Target, the bacterial protein SatD: MSKTYVALIADAIASRDLPPAGRARLQADARAAVKHLNQRYRRVLAARFAVTLGDELQCLFPTSQPVWDVAHDVRARLPTVDWVVACGRGPITTPLAPTAPEMDGPCFHEARAAMDRAKRQRQVFAFGGFGSVLEPLASYYSALYWSWTPRQRRTATLLRLGDPAAAAARLDVDRSAISHLARRMAWPLVAAGDKMFRALLETESA

Starting design, an 81-residue minibinder: SLAELLDEFMRAAAEAGNIELFLDFFSLLLPAKIDEFTDADLDRWRRFFRRAARGLDDPERFRRQVDEVARRLRALKRRRR

A model of the two together, with the target as the first chain:
Amino acid sequence: MSKTYVALIADAIASRDLPPAGRARLQADARAAVKHLNQRYRRVLAARFAVTLGDELQCLFPTSQPVWDVAHDVRARLPTVDWVVACGRGPITTPLAPTAPEMDGPCFHEARAAMDRAKRQRQVFAFGGFGSVLEPLASYYSALYWSWTPRQRRTATLLRLGDPAAAAARLDVDRSAISHLARRMAWPLVAAGDKMFRALLETESA
Amino acid sequence: SLAELLDEFMRAAAEAGNIELFLDFFSLLLPAKIDEFTDADLDRWRRFFRRAARGLDDPERFRRQVDEVARRLRALKRRRR
């Protein structure tokens, strides 16, 4: 049986609407973020993150367990735009290579199909080649995500770090303002969802 | 367990006012994972959704939807036995 991998594609939303200087800055930031992501996740990636098509990121995982948390780290490192993150599960038909663009296979085809669906449906996460549960849950997460203001979206990435005092400092507000904002964002629902995504992705890796 | 995580998520969804959207998700999740849940789990979740309906604009419409979902899930579970 061929080994199953997870391909991840992240695409910047509305990047084509940025002025040329803004697009250039996004591309430079993406290259810097990729360097940090590859250093941090070297032990959990089968192929390193690479920037493709200027402002799209791709990587490959040998298992699905780290996917949810790594996807949110992409958002945290590139906060100036919103991202669609699409994941595809399946085998590889080429030899493994150092970076994702040098490879091909059903996992990449599933990720691209999931990306196309997410763009049509205005989702921020999509899953292809997994069991039937992840995609509906990703749709629910996307509806919640789009109910947030841009400030709330940035706050979400800080809250995932688990340190409200650090979040308050980064946003230059009181701790009480962070608690109030988290409540308005339905943060307990987000936290419960994170646990569910991690659990579902763990079971899919078998 | 997935049942415990789902209990936690359901409580959070009710507090956030998202219970109707979660029922739609639930109706897709449970058939895919039906073997992981007991009849007691299904009964507990049916009761939870029915109680949560009190905060909605049309509670009886929602309760009918919950009962229909529950009926389909129990029929599926019986076929899998």

The site on SatD is a mostly helical, largely hydrophobic surface. One stretch of the target supplies V133, P136, L137 and Y140, and another runs from P188 and L189 through K195 and M196. From the binder's first helix, F9 reaches both stretches, while E8 forms a salt bridge with target K195. The binder's second helix lies mainly along target V133, P136, L137 and Y140. All structures and binding effects here are computed, not measured.

Each design is compared with the baseline, the best sequence so far. What happens when the starting design receives L5R/L29F?

Prediction: The pair is damaging. Binder L5, in the first helix, rests against target K195, and binder L29, in the second, meets target V133. The mutant has no reliable placement on the target. Arginine may be repelled by the lysine, or phenylalanine may crowd the valine, but the two effects cannot be separated.

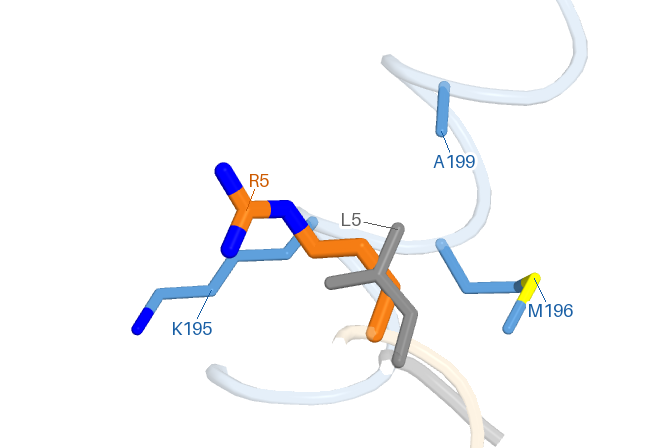
L5R beside target K195, M196 and A199, with the old side chain in gray, the new one in orange and target residues in blue. These views use one predicted model apiece and draw its polar contacts as dashes; the text goes by what most predictions agree on, which may be fewer bonds.

Is there room for A12I in the first helix?

Prediction: This mutation is damaging. The methyl group of binder A12 sits against target P188 and L189, and with isoleucine the modelled complex becomes uncertain. A branched side chain probably needs more space than this close approach allows.

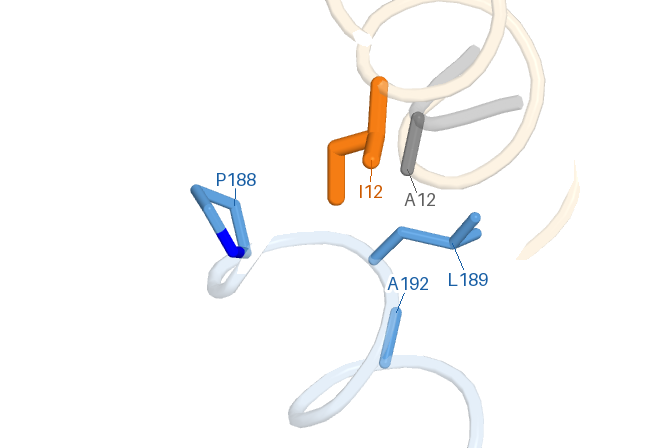
A12I with target P188, L189 and A192.

How does the first helix respond to L6T?

Prediction: Threonine is damaging here. Binder L6 makes a hydrophobic contact with target M196, whereas the mutant cannot be placed with confidence. Being shorter and partly polar, threonine is plausibly a poorer partner for methionine, and it also favors helices less.

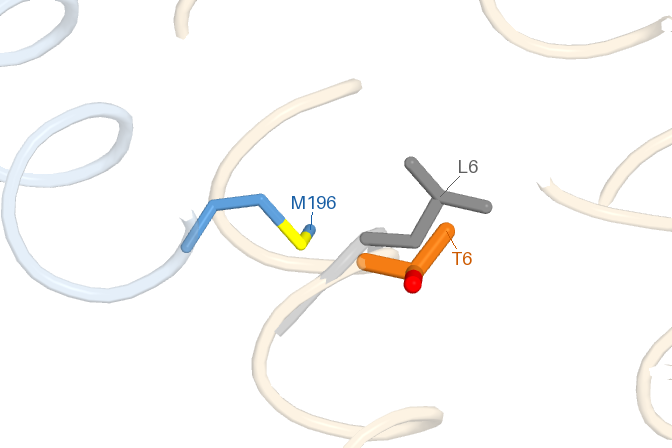
L6T next to target M196.

What does F9I do in the middle of the interface?

Prediction: The exchange is damaging. The ring of binder F9 nestles among target L137, Y140, L189, A192, G193 and M196, and no dependable arrangement emerges with isoleucine. Small residues such as alanine and glycine leave a hollow on a helix surface, which isoleucine may be too short to fill.

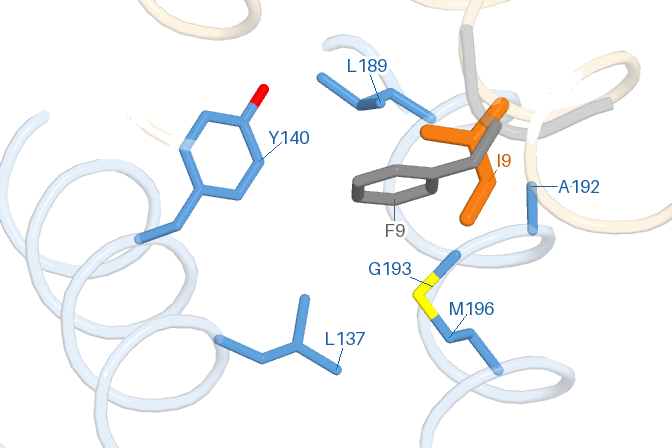
F9I amid target L137, Y140, L189, A192, G193 and M196.

What follows from N18R/L28V, both in the second helix?

Prediction: This design is strongly advantageous and becomes the baseline. Binder N18 touches only target L189, while R18 keeps that contact and adds a hydrogen bond to target S147. Binder V28 retains leucine's contact with target P136 and also meets S132 and V133. Elsewhere, binder F22 gains target Y140 and L189, as binder A12 leaves P188 and binder L21 leaves Y140.

Arginine's reach and valine's compactness may let the helix settle more snugly, though neither mutation can be credited alone.

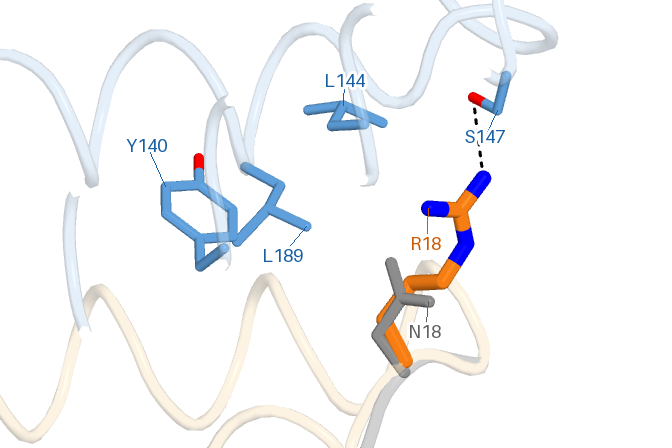
N18R with target Y140, L144, S147 and L189.

With R18 and V28 carried forward, does D39E in the third helix matter?

Prediction: It is tolerated, with essentially no change, and the baseline keeps D39. Neither aspartate nor glutamate makes a lasting contact with the target. A slightly longer side chain of the same charge appears to matter little here.

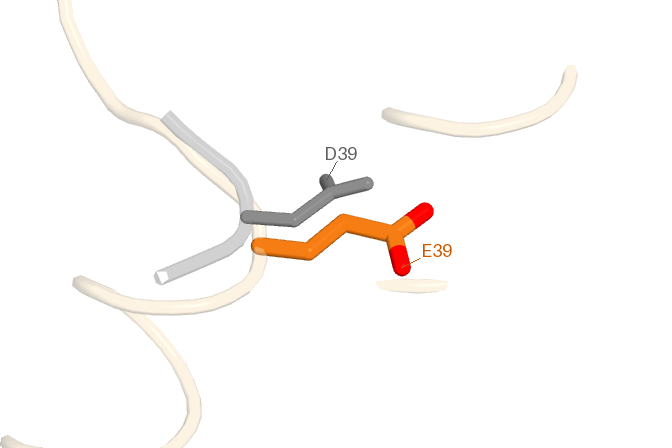
D39E, with no target residue near enough to draw.

What about R51E, in the same helix?

Prediction: The effect is severely damaging. Binder R51 has no consistent contact with SatD, yet the mutant loses a well-defined position on it. The contacts do not explain this. Reversing the charge might disturb the binder's own fold, but that is conjecture.

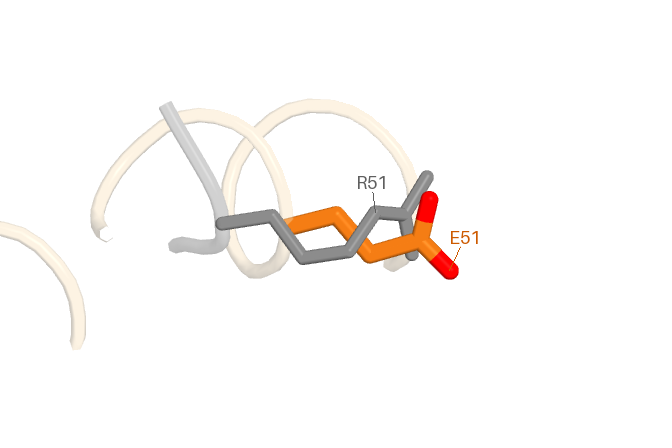
R51E, with no target residue within drawing range.

How does the second helix take F25L?

Prediction: Leucine is highly damaging. Binder F25 lies against target P136 and L137, and without the ring the binder's placement is unresolved. Aromatic faces pair well with proline, and leucine, though hydrophobic, probably covers too little of this surface.

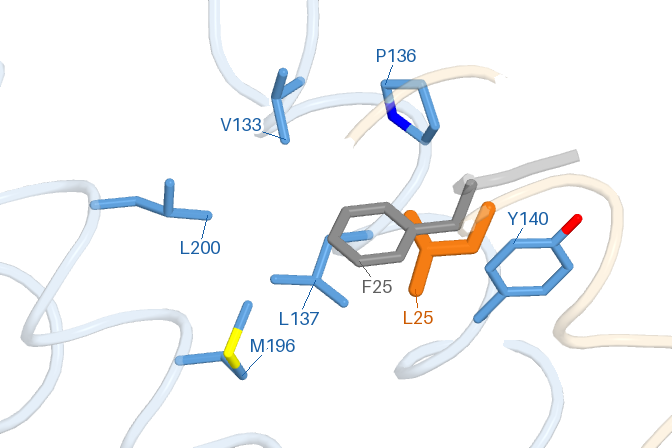
F25L with target V133, P136, L137, Y140, M196 and L200.

L6M exchanges one hydrophobic side chain for another. What is the result?

Prediction: It is strongly damaging. Binder M6 touches target M196 just as leucine does, but binder F22 loses target Y140 and L189, while binder A12 regains P188 and binder L21 regains Y140. These contacts resemble those of the starting design, suggesting that branched leucine supports the baseline's seating better than flexible methionine does.

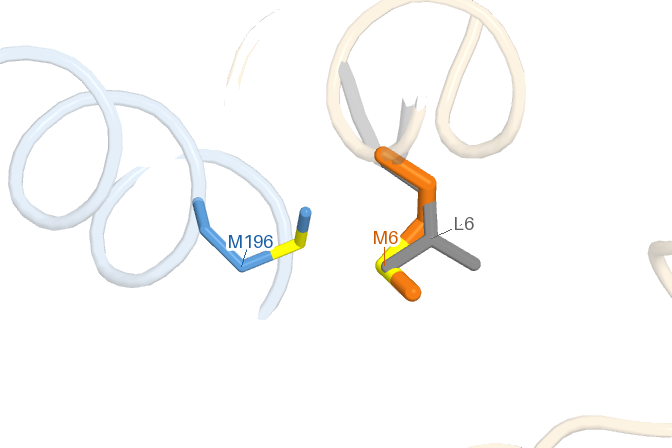
L6M beside target M196.

What does an aromatic ring bring in A12F?

Prediction: The ring is very damaging. Binder A12 touches only target L189 in this baseline, and F12 reaches P188 and A192 as well. Binder L21 also regains target Y140. However, binder L2 loses target M196, and binder E8 no longer rests against target K195. The ring may lever the first helix away, so added local contact need not mean a better design.

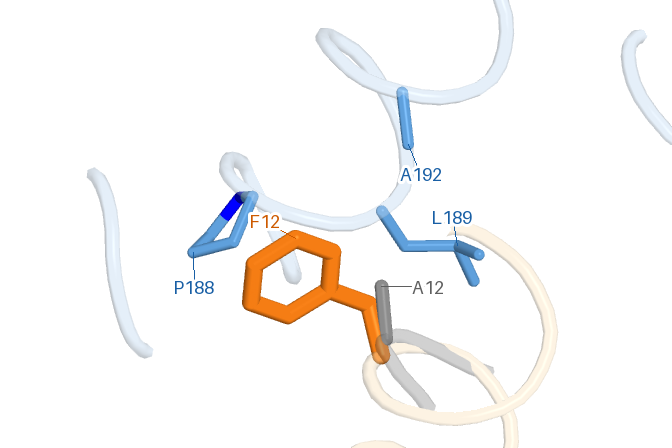
A12F against target P188, L189 and A192.

How does R18H compare with the baseline?

Prediction: Histidine is tolerated, faring about the same, and R18 stays. The hydrogen bond to target S147 gives way to one with Y140, and binder H18 lies against both Y140 and L189. Binder F22 loses those same target residues and binder V28 loses V133, while binder A12 and L21 recover P188 and Y140, respectively. The bond to S147 thus seems replaceable, perhaps because another polar contact compensates.

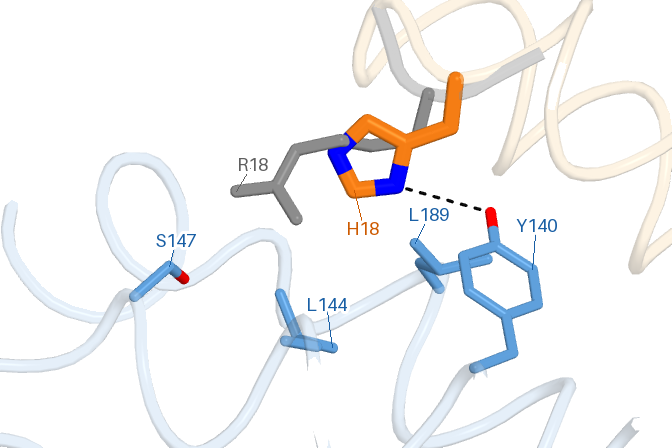
R18H with target Y140, L144, S147 and L189.

What comes of L2W/F25M, which alters both interface helices?

Prediction: Together they are damaging. Binder L2 touches target M196, whereas W2 moves to A199 and L200. Binder M25 keeps target L137 and meets M196, but lacks phenylalanine's contact with P136. Uncovering that proline is a plausible cost, consistent with F25L, although the tryptophan may contribute too.

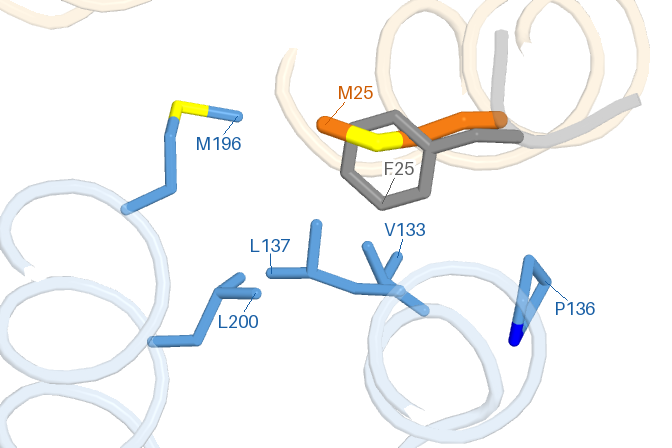
F25M with target V133, P136, L137, M196 and L200.

How does the first helix fare with L5F/F9D?

Prediction: This combination is severely damaging. In the baseline, binder L5 lies along target K195 and binder F9 fills the hollow near L137, L189 and M196. The mutant yields no trustworthy complex. Burying a charged aspartate among nonpolar groups is the likelier problem, but the design does not isolate it from L5F.

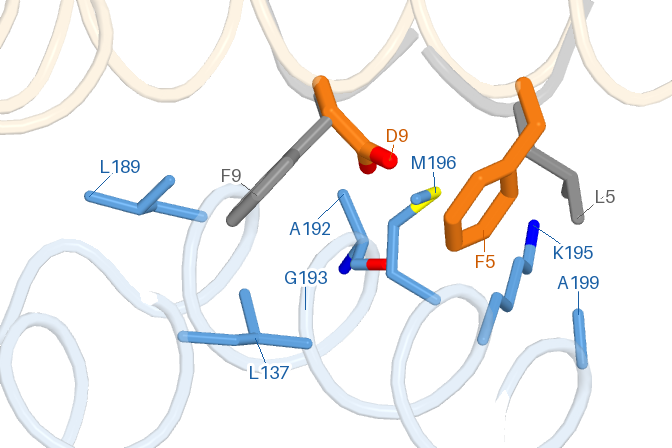
L5F/F9D laid onto the baseline's pose, with target L137, L189, A192, G193, K195, M196 and A199.

What happens with tryptophan, in A12W?

Prediction: It is strongly damaging. Alanine's contact with target L189 gives way to a complex too uncertain to interpret. Isoleucine, phenylalanine and tryptophan all fall short of alanine, which points to a size limit at binder position 12.

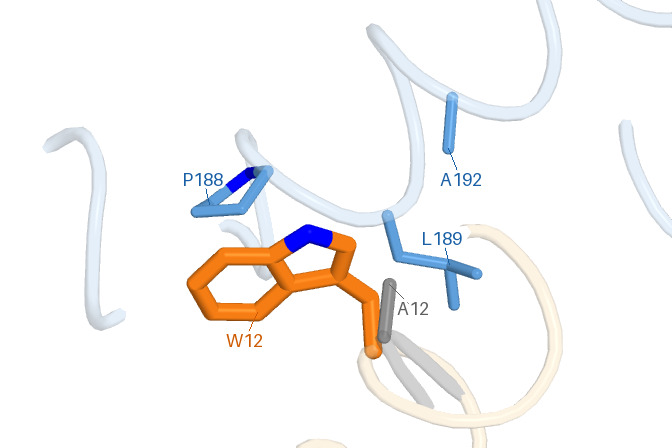
A12W near target P188, L189 and A192.

What does L21P do to the second helix?

Prediction: Proline is strongly advantageous and joins the baseline. Binder L21 has no persistent target contact in the preceding baseline, whereas P21 sits against target Y140. Binder R18 gains a backbone hydrogen bond to Y140 and a contact with target L144. Binder A16 now reaches target L189, which binder F22 gives up.

Proline often disrupts helices, but it can fit near their beginning. Here its compact ring may let the start of the second helix draw closer to Y140.

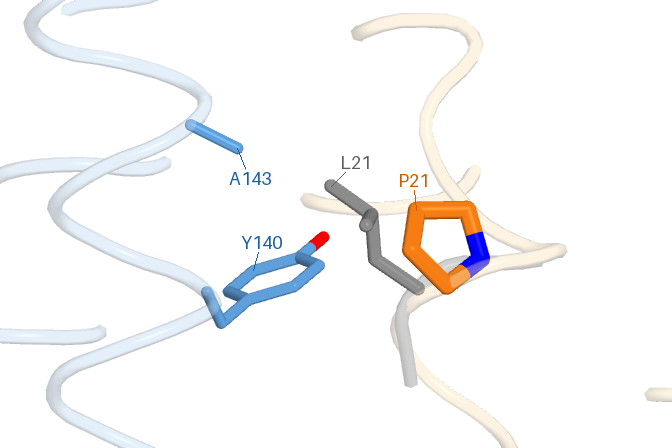
L21P with target Y140 and A143.

With P21 in place, what is the effect of L6W/F9W?

Prediction: The double mutation is highly damaging. Binder W6 still meets target M196, and binder W9 keeps all of phenylalanine's partners while adding a hydrogen bond to the backbone of target L189. Binder F22 gains L189 and binder F25 gains Y140. Yet binder A16 loses L189, and binder R18 loses both L144 and its backbone hydrogen bond to Y140. The extra bulk, from either or both tryptophans, may undo the close fit that accompanies P21.

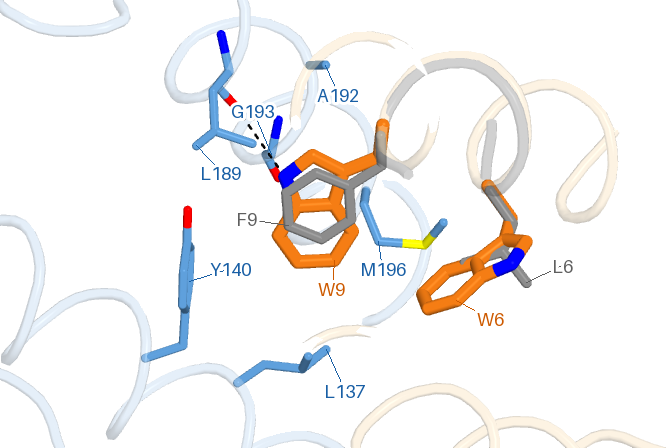
L6W/F9W among target L137, Y140, L189, A192, G193 and M196.

Does L30A, in the second helix, make a difference?

Prediction: Alanine is advantageous and is carried forward. Neither L30 nor A30 holds a steady contact with SatD, and the only interface change is that binder F25 loses contact with target M196 and L200. This does not account for the gain, which might arise within the binder itself.

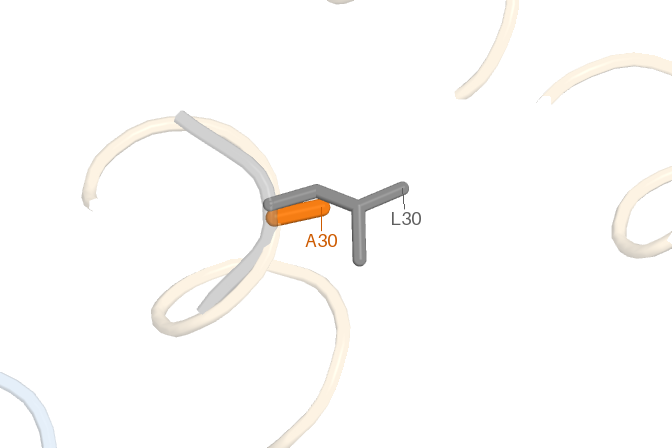
L30A, with no target residue close enough to show.

The best design overall carries N18R/L21P/L28V/L30A. It is predicted to be far better than the start, and its interface is modelled with confidence.

Final sequence: SLAELLDEFMRAAAEAGRIEPFLDFFSVLAPAKIDEFTDADLDRWRRFFRRAARGLDDPERFRRQVDEVARRLRALKRRRR

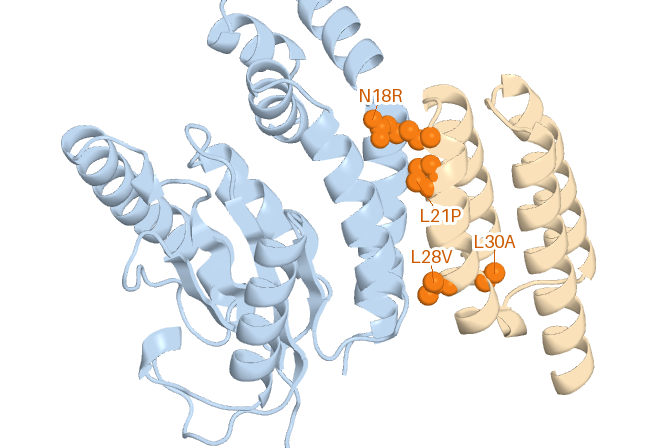
The whole final complex, with the target in pale blue, the binder in pale orange and side chains that differ from the start as orange spheres.

Against SatD, the predictions favor a hydrophobic binder face with closely matched side-chain sizes. Phenylalanine suits binder position 9, in the hollow by target A192 and G193, and position 25, over target P136 and L137. Leucine is preferred at position 6 against target M196, and alanine at position 12 beside target L189. Binder L2, L5 and L29 and the salt bridge from E8 to target K195 complete the edges, although none is varied alone.

In the second helix, the predictions favor proline at 21 against target Y140, a hydrogen-bonding residue such as arginine or histidine at 18, and alanine at 30. Valine at 28 is favored as part of a pair with R18. They argue against enlarging position 12, replacing the phenylalanines at 9 and 25 with nonaromatic side chains, placing tryptophans at 6 and 9 together, and reversing the charge of binder R51, even though it lies away from the interface.